Sequence changes in a minibinder against a Vibrio integrase

The starting design was a 91-residue minibinder that lay with its third and fourth helices against the target, an integrase from Vibrio (possibly just one domain of it).

Target sequence: MSIMLYPNKTEPTAYRIQDKVLGVQRYFAFSRYGSDQKAKQTAKAELEELKRRRRMRELRLELDANQLFYPDGRVIGLRTAKKTIKGSEVPILIAQITVDGKQIKTDRRLLNRCFFDVYRDIQDWILTKKGIERTPEITQRFKQAAWLYRI

Starting binder: MKALERFIERLEKMHGPPAREVMRMLRRLLRAVEREARREGAIDGHKNLRKFIKFVIDLLKDVNIVNEQQKQFILSYLRMYLAQLKAEAAQ

Structure prediction before any mutation:
């Protein structure tokens, strides 16, 4: 995230700031603010506000992550187990979480299914029930947590 | 499947290998599994094994050195898969 000259450095008419993470693109025309220097000053103030918004977003992501993961990286409420089905023991993934003071539970069978597909299904269930948006950061945390489970 | 048995035996003996080395071994295994599926005339042959291998390769992109916990994660699934194959062959 930086301040850039627009449309180019040789004949600029504005400053531009852009942040793809926050989805922000703003222009600060010299003519609108009375001078190149005033436009730059305004762009710098907006850049500082974008930095504050980034920090708040990061704090929100950390709060969401604390609802999903223990400090060691394990997924809260997720475990492996076995379930007897038609006289046979079948490996399963179980998610048991607390939402609005209530314990809710689901499981997925690992028999004849790829671990990745089962793990993704259970991630989506957890995120949906907790009302947490999947982000690249949360996806990466789930990806790294996979190492902690054994079938 | 002999390629899977060889992979398991080799990985078991490795201690703290570079992730890139394990990734190369997994890619080689993936190609061997795909070849065997074609020989058996099964387009979806070993589908779950192939998906697991691809998943682990992706996981290892973020790893420099494979520690014992990560090694056992890989081996646990592969051993379970191999045991199922042997049980089916015994029938």
């Amino acid at each position: 995230m930086s301040i850039m000259l627009y449309p180019n450095k040789t004949e600029p008419t504005a400053y531009r700031i852009q942040d793809k993470v926050l989805g922000v693109q703003r222009y600060f025309a010299f003519s609108r603010y009375g001078s190149d220097q005033k436009a730059k000053q305004t762009a710098k103030a907006e850049l500082e506000e974008l930095k504050r918004r980034r920090r708040m977003r990061e704090l929100r992501l950390e709060l969401d992550a604390n609802q999903l993961f223990y400090p060691d990286g394990r997924v809260i409420g997720l475990r492996t187990a076995k379930k007897t089905i038609k006289g046979s023991e079948v490996p399963i993934l179980i998610a048991q979480i607390t939402v609005d003071g209530k314990q809710i539970k689901t499981d997925r069978r690992l028999l004849n299914r790829c671990f990745f597909d089962v793990y993704r299904d259970i991630q989506d269930w957890i995120l949906t029930k907790k009302g947490i948006e999947r982000t690249p950061e949360i996806t990466q945390r789930f990806k790294q947590a996979a190492w902690l489970y054994r079938i | 499947m002999k390629a899977l048995e060889r992979f398991i035996e080799r990985l078991e003996k490795m201690h703290g290998p570079p992730a890139r080395e394990v990734m190369r071994m997994l890619r080689r295994l993936l190609r061997a599994v795909e070849r065997e599926a074609r020989r058996e005339g099964a387009i979806d042959g070993h589908k779950n094994l192939r998906k697991f291998i691809k998943f682990v390769i992706d996981l290892l992109k973020d790893v420099n050195i494979v520690n014992e916990q990560q090694k056992q994660f890989i081996l646990s699934y592969l051993r379970m898969y191999l045991a199922q194959l042997k049980a089916e062959a015994a029938q």

Binder helix 3 ran from target R113 and C114, past F115 and F116, to K143 and W147, mixing hydrophobic contacts with salt bridges to target D117 and K143. Helix 4 covered the target's C-terminal stretch, from A146 to I151. Nothing here was measured: every structure and every effect on binding is a computed prediction. Each change was made in the binder and compared with the parent sequence, meaning the best design at that point.

Trial 1. Under R79K, predicted affinity for the target held steady. Position 79 is on helix 4, and neither arginine nor lysine made a lasting contact with the target, so the swap kept the charge and probably had little to disturb. The parent sequence stayed as it was.

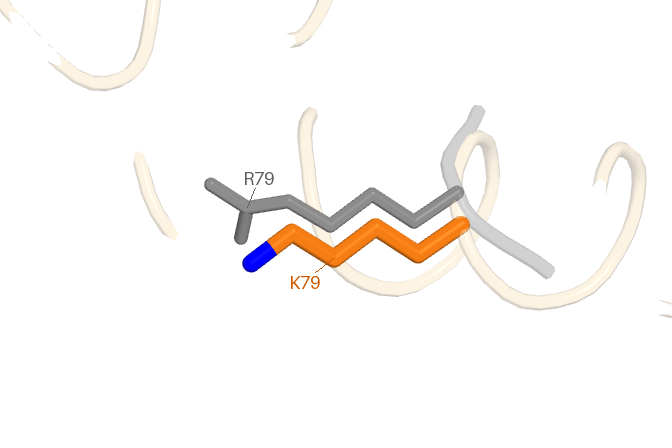
R79K, with no target residue near enough to draw; close-ups show the old side chain in gray, the new one in orange and any target residues in blue. Each close-up shows one of several predicted models, with close polar atoms joined by dashes; the description keeps to bonds found in a majority of the models.

Trial 2. Introduced into the binder, D62L severely compromised predicted affinity. On helix 3, the aspartate had hydrogen-bonded to target Q140 and Q144 and formed a salt bridge with K143. Leucine can do neither, which likely explains why the variant had no reliable binding mode. D62 was kept.

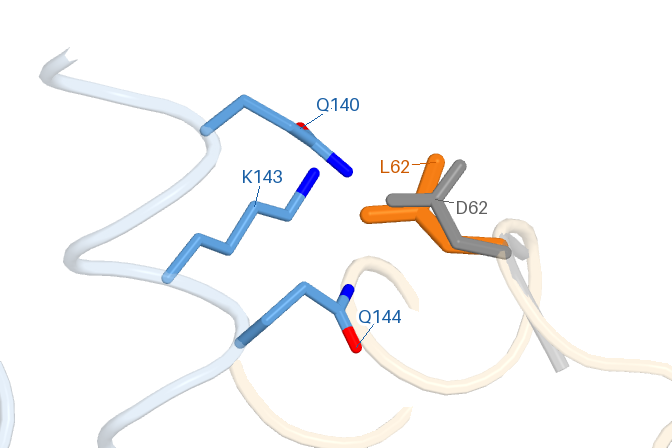
D62L laid onto the parent's pose, with target Q140, K143 and Q144.

Trial 3. Computationally, the binder carrying L60W bound far less favorably than the parent sequence. L60, on helix 3, had rested against target W147, whereas the variant could not be placed with confidence and was dropped. An indole may simply have been too large for the space.

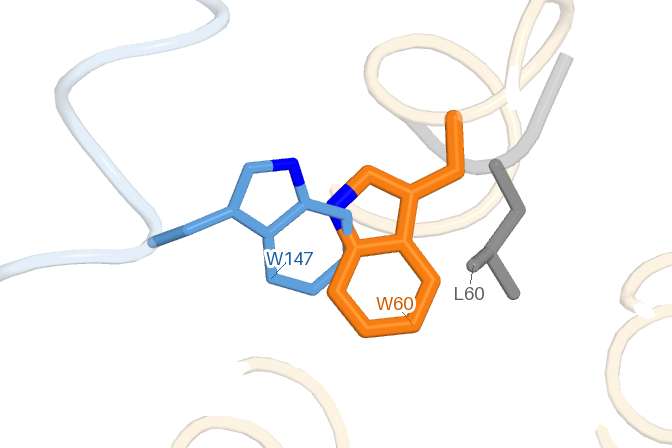
L60W laid onto the parent's pose, beside target W147.

Trial 4. Under Q72R, modelled affinity stayed about level. The helix 4 glutamine had lain against target R150, and arginine put a second positive charge there. Elsewhere, binder F52 gained contact with target F115, perhaps offsetting some repulsion. The change was not carried forward.

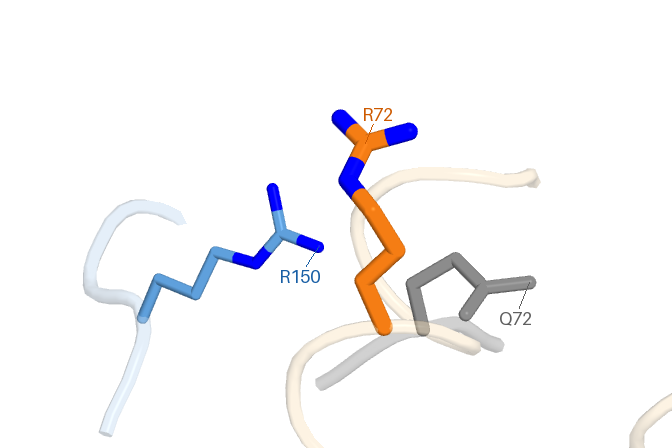
Q72R next to target R150.

Trial 5. Putting L60F into the binder gave a much poorer predicted affinity. The leucine's contact with target W147 gave way to an uncertain complex, so L60 stayed. Since phenylalanine and tryptophan are both hydrophobic, the problem at this position was probably size or shape.

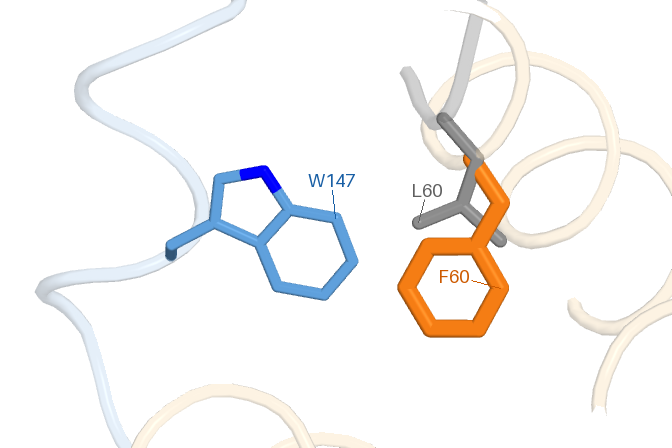
L60F beside target W147.

Trial 6. In the calculations, the binder carrying V63L bound more favorably than the parent sequence. From the loop between helices 3 and 4, valine had only grazed target W147, while leucine, one carbon longer, settled against it. That reach plausibly gave the indole better cover. Binder F52 and S76 also gained packing against target F115 and I151 respectively, while binder Q69 lost its packing against L148. V63L joined the parent sequence.

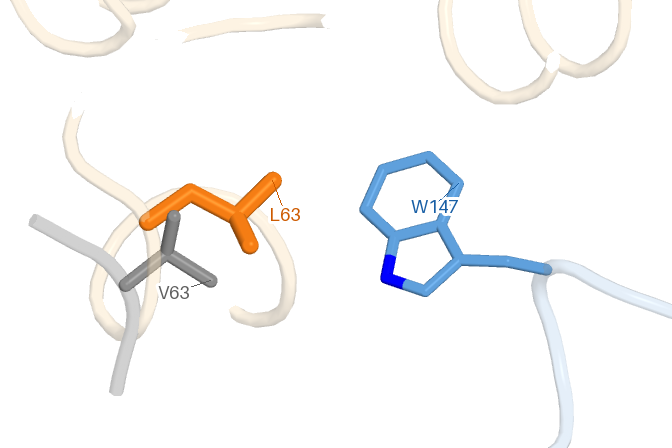
V63L with target W147.

Trial 7. Under L59Q, predicted affinity fell sharply. L59, on helix 3, had nestled against target K143 and W147, and with glutamine no dependable complex emerged. A polar amide is presumably a poor partner for an indole and the hydrocarbon stem of a lysine. The leucine was retained.

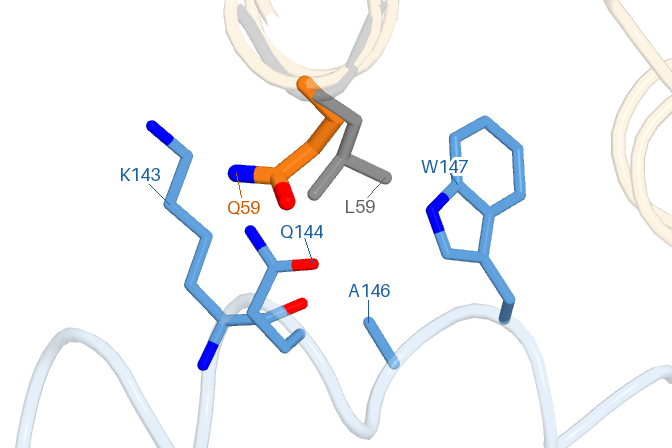
L59Q laid onto the parent's pose, with target K143, Q144, A146 and W147.

Trial 8. Once in the binder, F52R badly compromised computed affinity. This helix 3 ring had leaned on target F115, and the arginine variant had no convincing placement. Lost aromatic packing and the cost of partly burying a charge could both have contributed. The change was discarded.

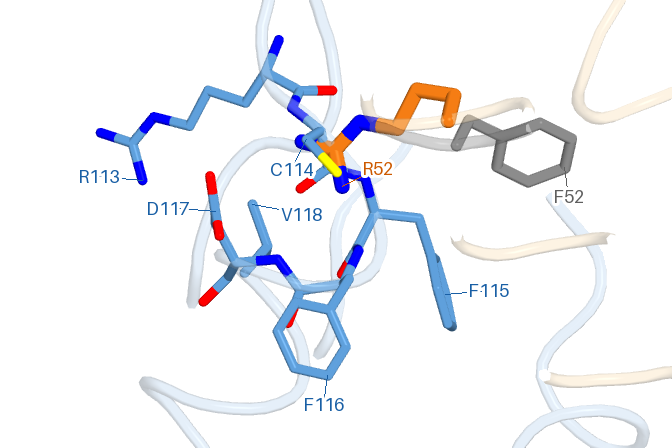
F52R laid onto the parent's pose, with target R113 through V118.

Trial 9. Computationally, the I74E binder bound much less favorably than the parent sequence. I74 had met target W147 from helix 4, but with glutamate the binding mode became uncertain. A carboxylate there would probably have had to shed water with little in return. I74 stayed.

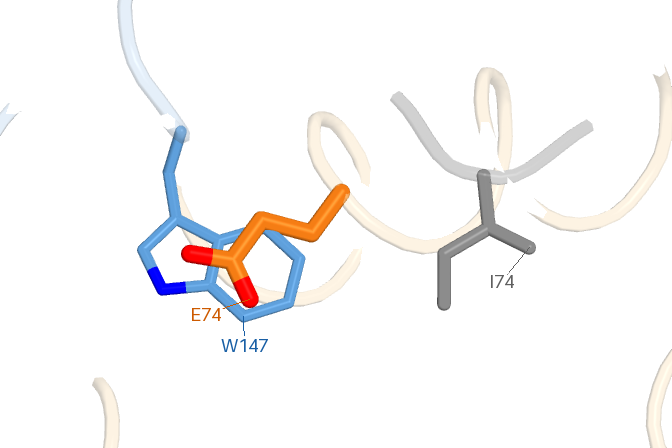
I74E laid onto the parent's pose, near target W147.

Trial 10. Under R50I, predicted affinity went up. Neither residue at this helix 3 position touched the target consistently, so the contacts do not explain the gain. An effect on the binder's own packing or charge is possible. R50I was carried forward alongside V63L.

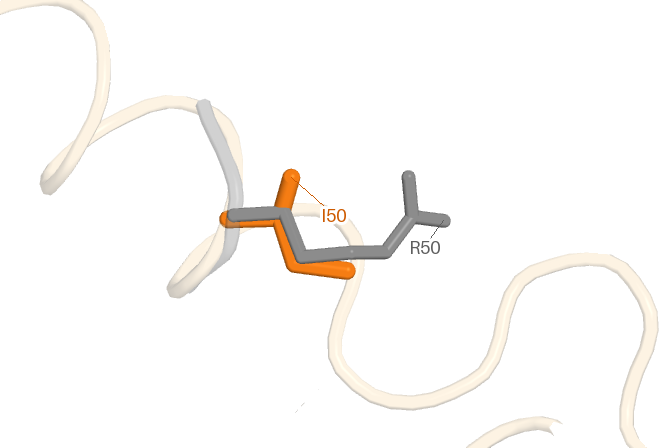
R50I, with no target residue close enough to show.

Trial 11. Introduced into the binder, L63T gave a greatly reduced modelled affinity. The loop leucine had sat against target W147, and the threonine variant could not be positioned reliably. Threonine is shaped like the earlier valine and is polar too, consistent with a preference for hydrophobic reach here. L63 remained.

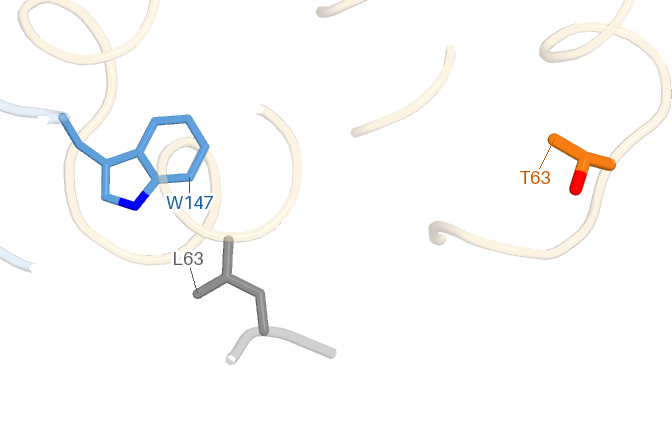
L63T laid onto the parent's pose, with target W147.

Trial 12. The binder carrying K54E was predicted to bind far less favorably than the parent sequence. K54, on helix 3, had no persistent target contact, yet the variant lacked a credible binding mode and was dropped. No lost contact accounts for this, although a new negative charge one turn from binder D58 might have been unfavorable.

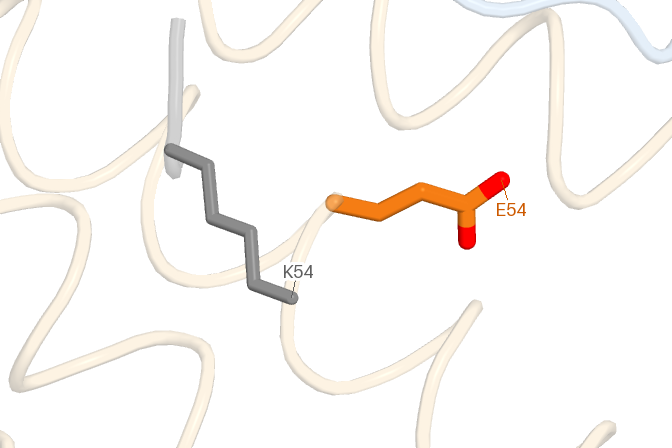
K54E laid onto the parent's pose, with no target residue in drawing range.

Trial 13. Under Q70V, computed affinity dropped steeply. The helix 4 glutamine had lain against target W147, whereas valine left the complex poorly defined. Valine is more hydrophobic, but it is also shorter, beta-branched and less suited to a helix, any of which might have mattered. Q70 was kept.

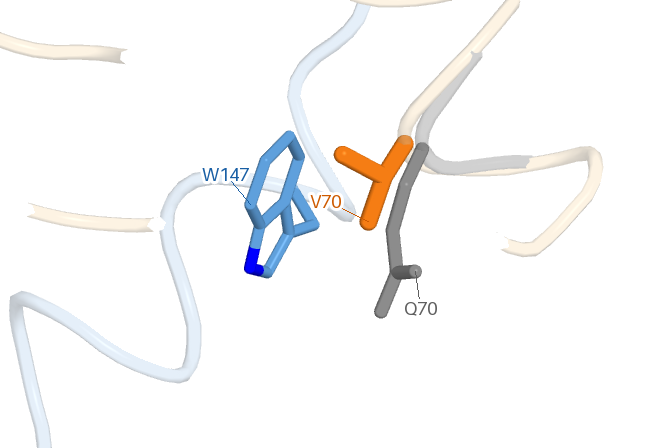
Q70V laid onto the parent's pose, beside target W147.

Trial 14. Placed in the binder, F73L heavily compromised predicted affinity. From helix 4, F73 had spanned target F115, A146, W147 and Y149, and no trustworthy pose was found with leucine. The smaller side chain probably could not bridge both sides of this patch as the flat ring had. The parent sequence was unchanged.

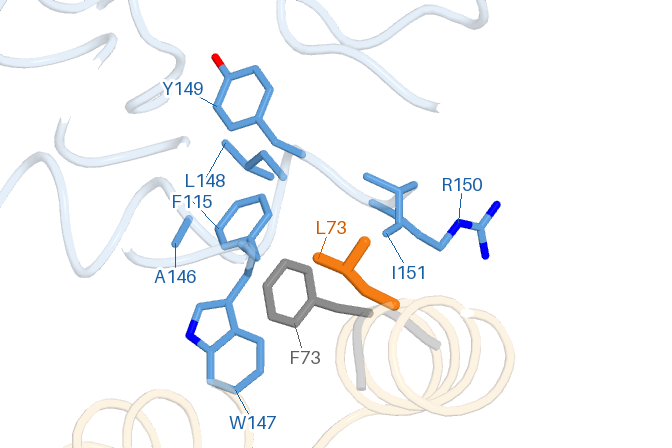
F73L laid onto the parent's pose, with target F115 and A146 through I151.

Trial 15. Computationally, the binder carrying D62S bound far less favorably than the parent sequence. The aspartate's hydrogen bond to target Q140 and salt bridge with K143 gave way to a glancing contact with Q144. Binder F73 and S76 also lost packing against target Y149 and R150 respectively. Taken with D62L, this suggested that the carboxylate mattered and a small polar group was not enough. D62 stayed.

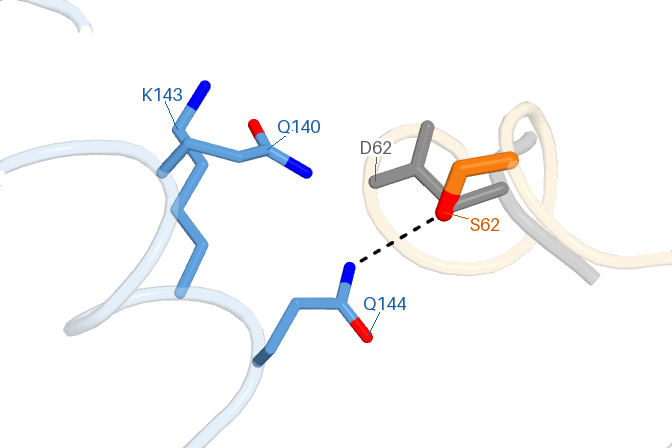
D62S with target Q140, K143 and Q144.

Trial 16. Under Y77K, expected affinity went down a long way. The helix 4 tyrosine had rested on target I151, and the lysine variant had no reliable placement. A flexible, charged chain was likely a poor substitute for a broad ring, particularly near target R113. The change was set aside.

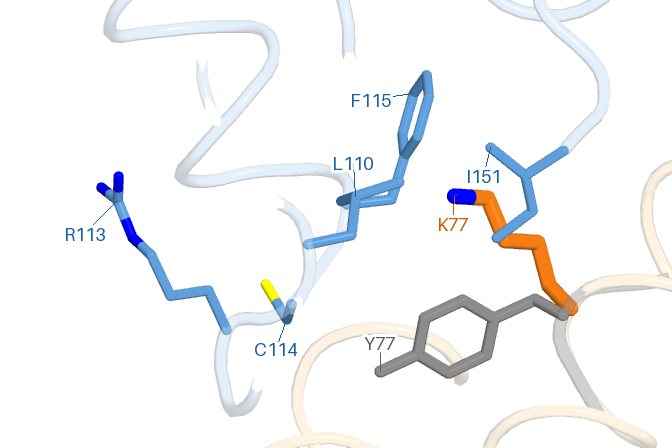
Y77K laid onto the parent's pose, with target L110, R113, C114, F115 and I151.

Trial 17. Introduced into the binder, I43T gave a greatly improved predicted affinity. This loop position made no lasting target contact before or after. Elsewhere, binder Y77 gained a hydrogen bond to the backbone of target Y149 and packing against R150, and binder M80 reached target L110, while binder S76 lost contact with R150. The threonine may have acted indirectly, by altering how helix 4 was seated. I43T entered the parent sequence.

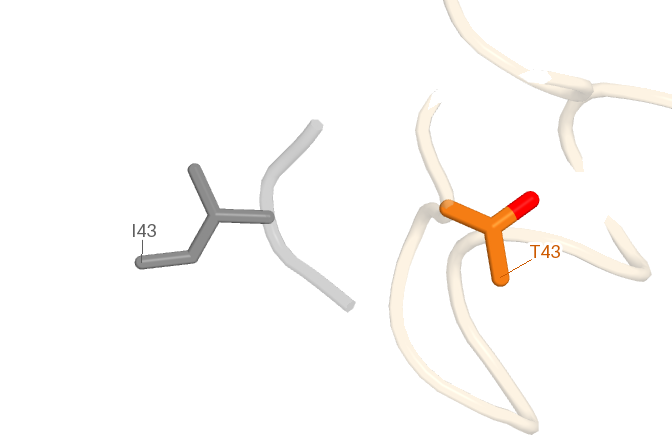
I43T, with the old binder laid onto the new pose and no target residue near enough to draw.

Trial 18. In the calculations, the binder carrying Q69F bound comparably to the parent sequence. On helix 4, glutamine had only brushed target W147 and L148, while phenylalanine made fuller contact with L148. Extra packing at this edge apparently added little, and the change was not adopted.

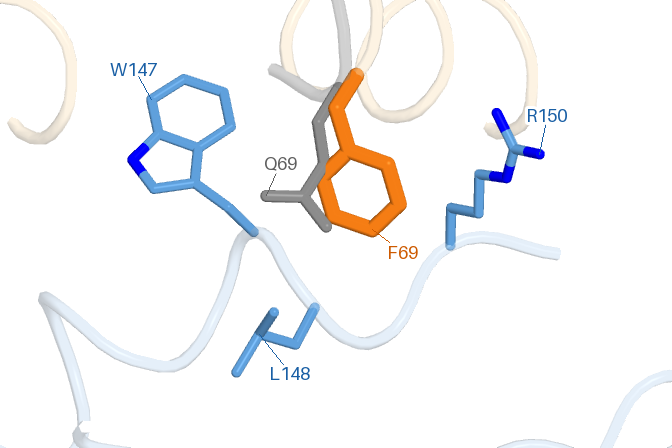
Q69F with target W147, L148 and R150.

The best design overall combined V63L, R50I and I43T. It was predicted to bind far better than the starting design, and its interface was modelled with confidence.

Final binder: MKALERFIERLEKMHGPPAREVMRMLRRLLRAVEREARREGATDGHKNLIKFIKFVIDLLKDLNIVNEQQKQFILSYLRMYLAQLKAEAAQ

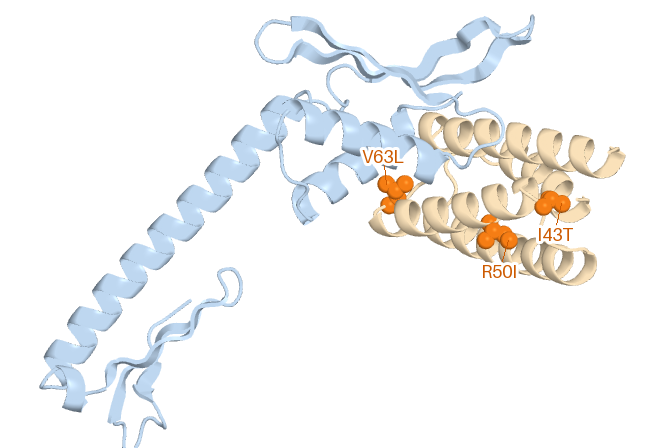
The final complex, with the target in pale blue, the binder in pale orange and the side chains changed by I43T, R50I and V63L as orange spheres.

For this target, the predictions favored a closely fitted cover over W147, made of leucines at binder positions 59, 60 and 63, isoleucine at 74 and glutamine at 70. They favored aromatic rings around target F115, supplied by binder F52, F73 and Y77, with F73 linking the two patches, and an aspartate at 62 facing target Q140 and K143. Binder N48, K51, F55, D58, S76, M80, Y81 and Q84 also made contacts but were never varied.

Away from direct contact, the predictions preferred threonine at binder position 43, isoleucine at 50 and lysine over glutamate at 54, and were indifferent to the changes tried at 69, 72 and 79. They argued against aromatic bulk at 60, polar or charged replacements at 52, 59, 63, 74 and 77, shorter side chains at 70 and 73, and losing the carboxylate at 62.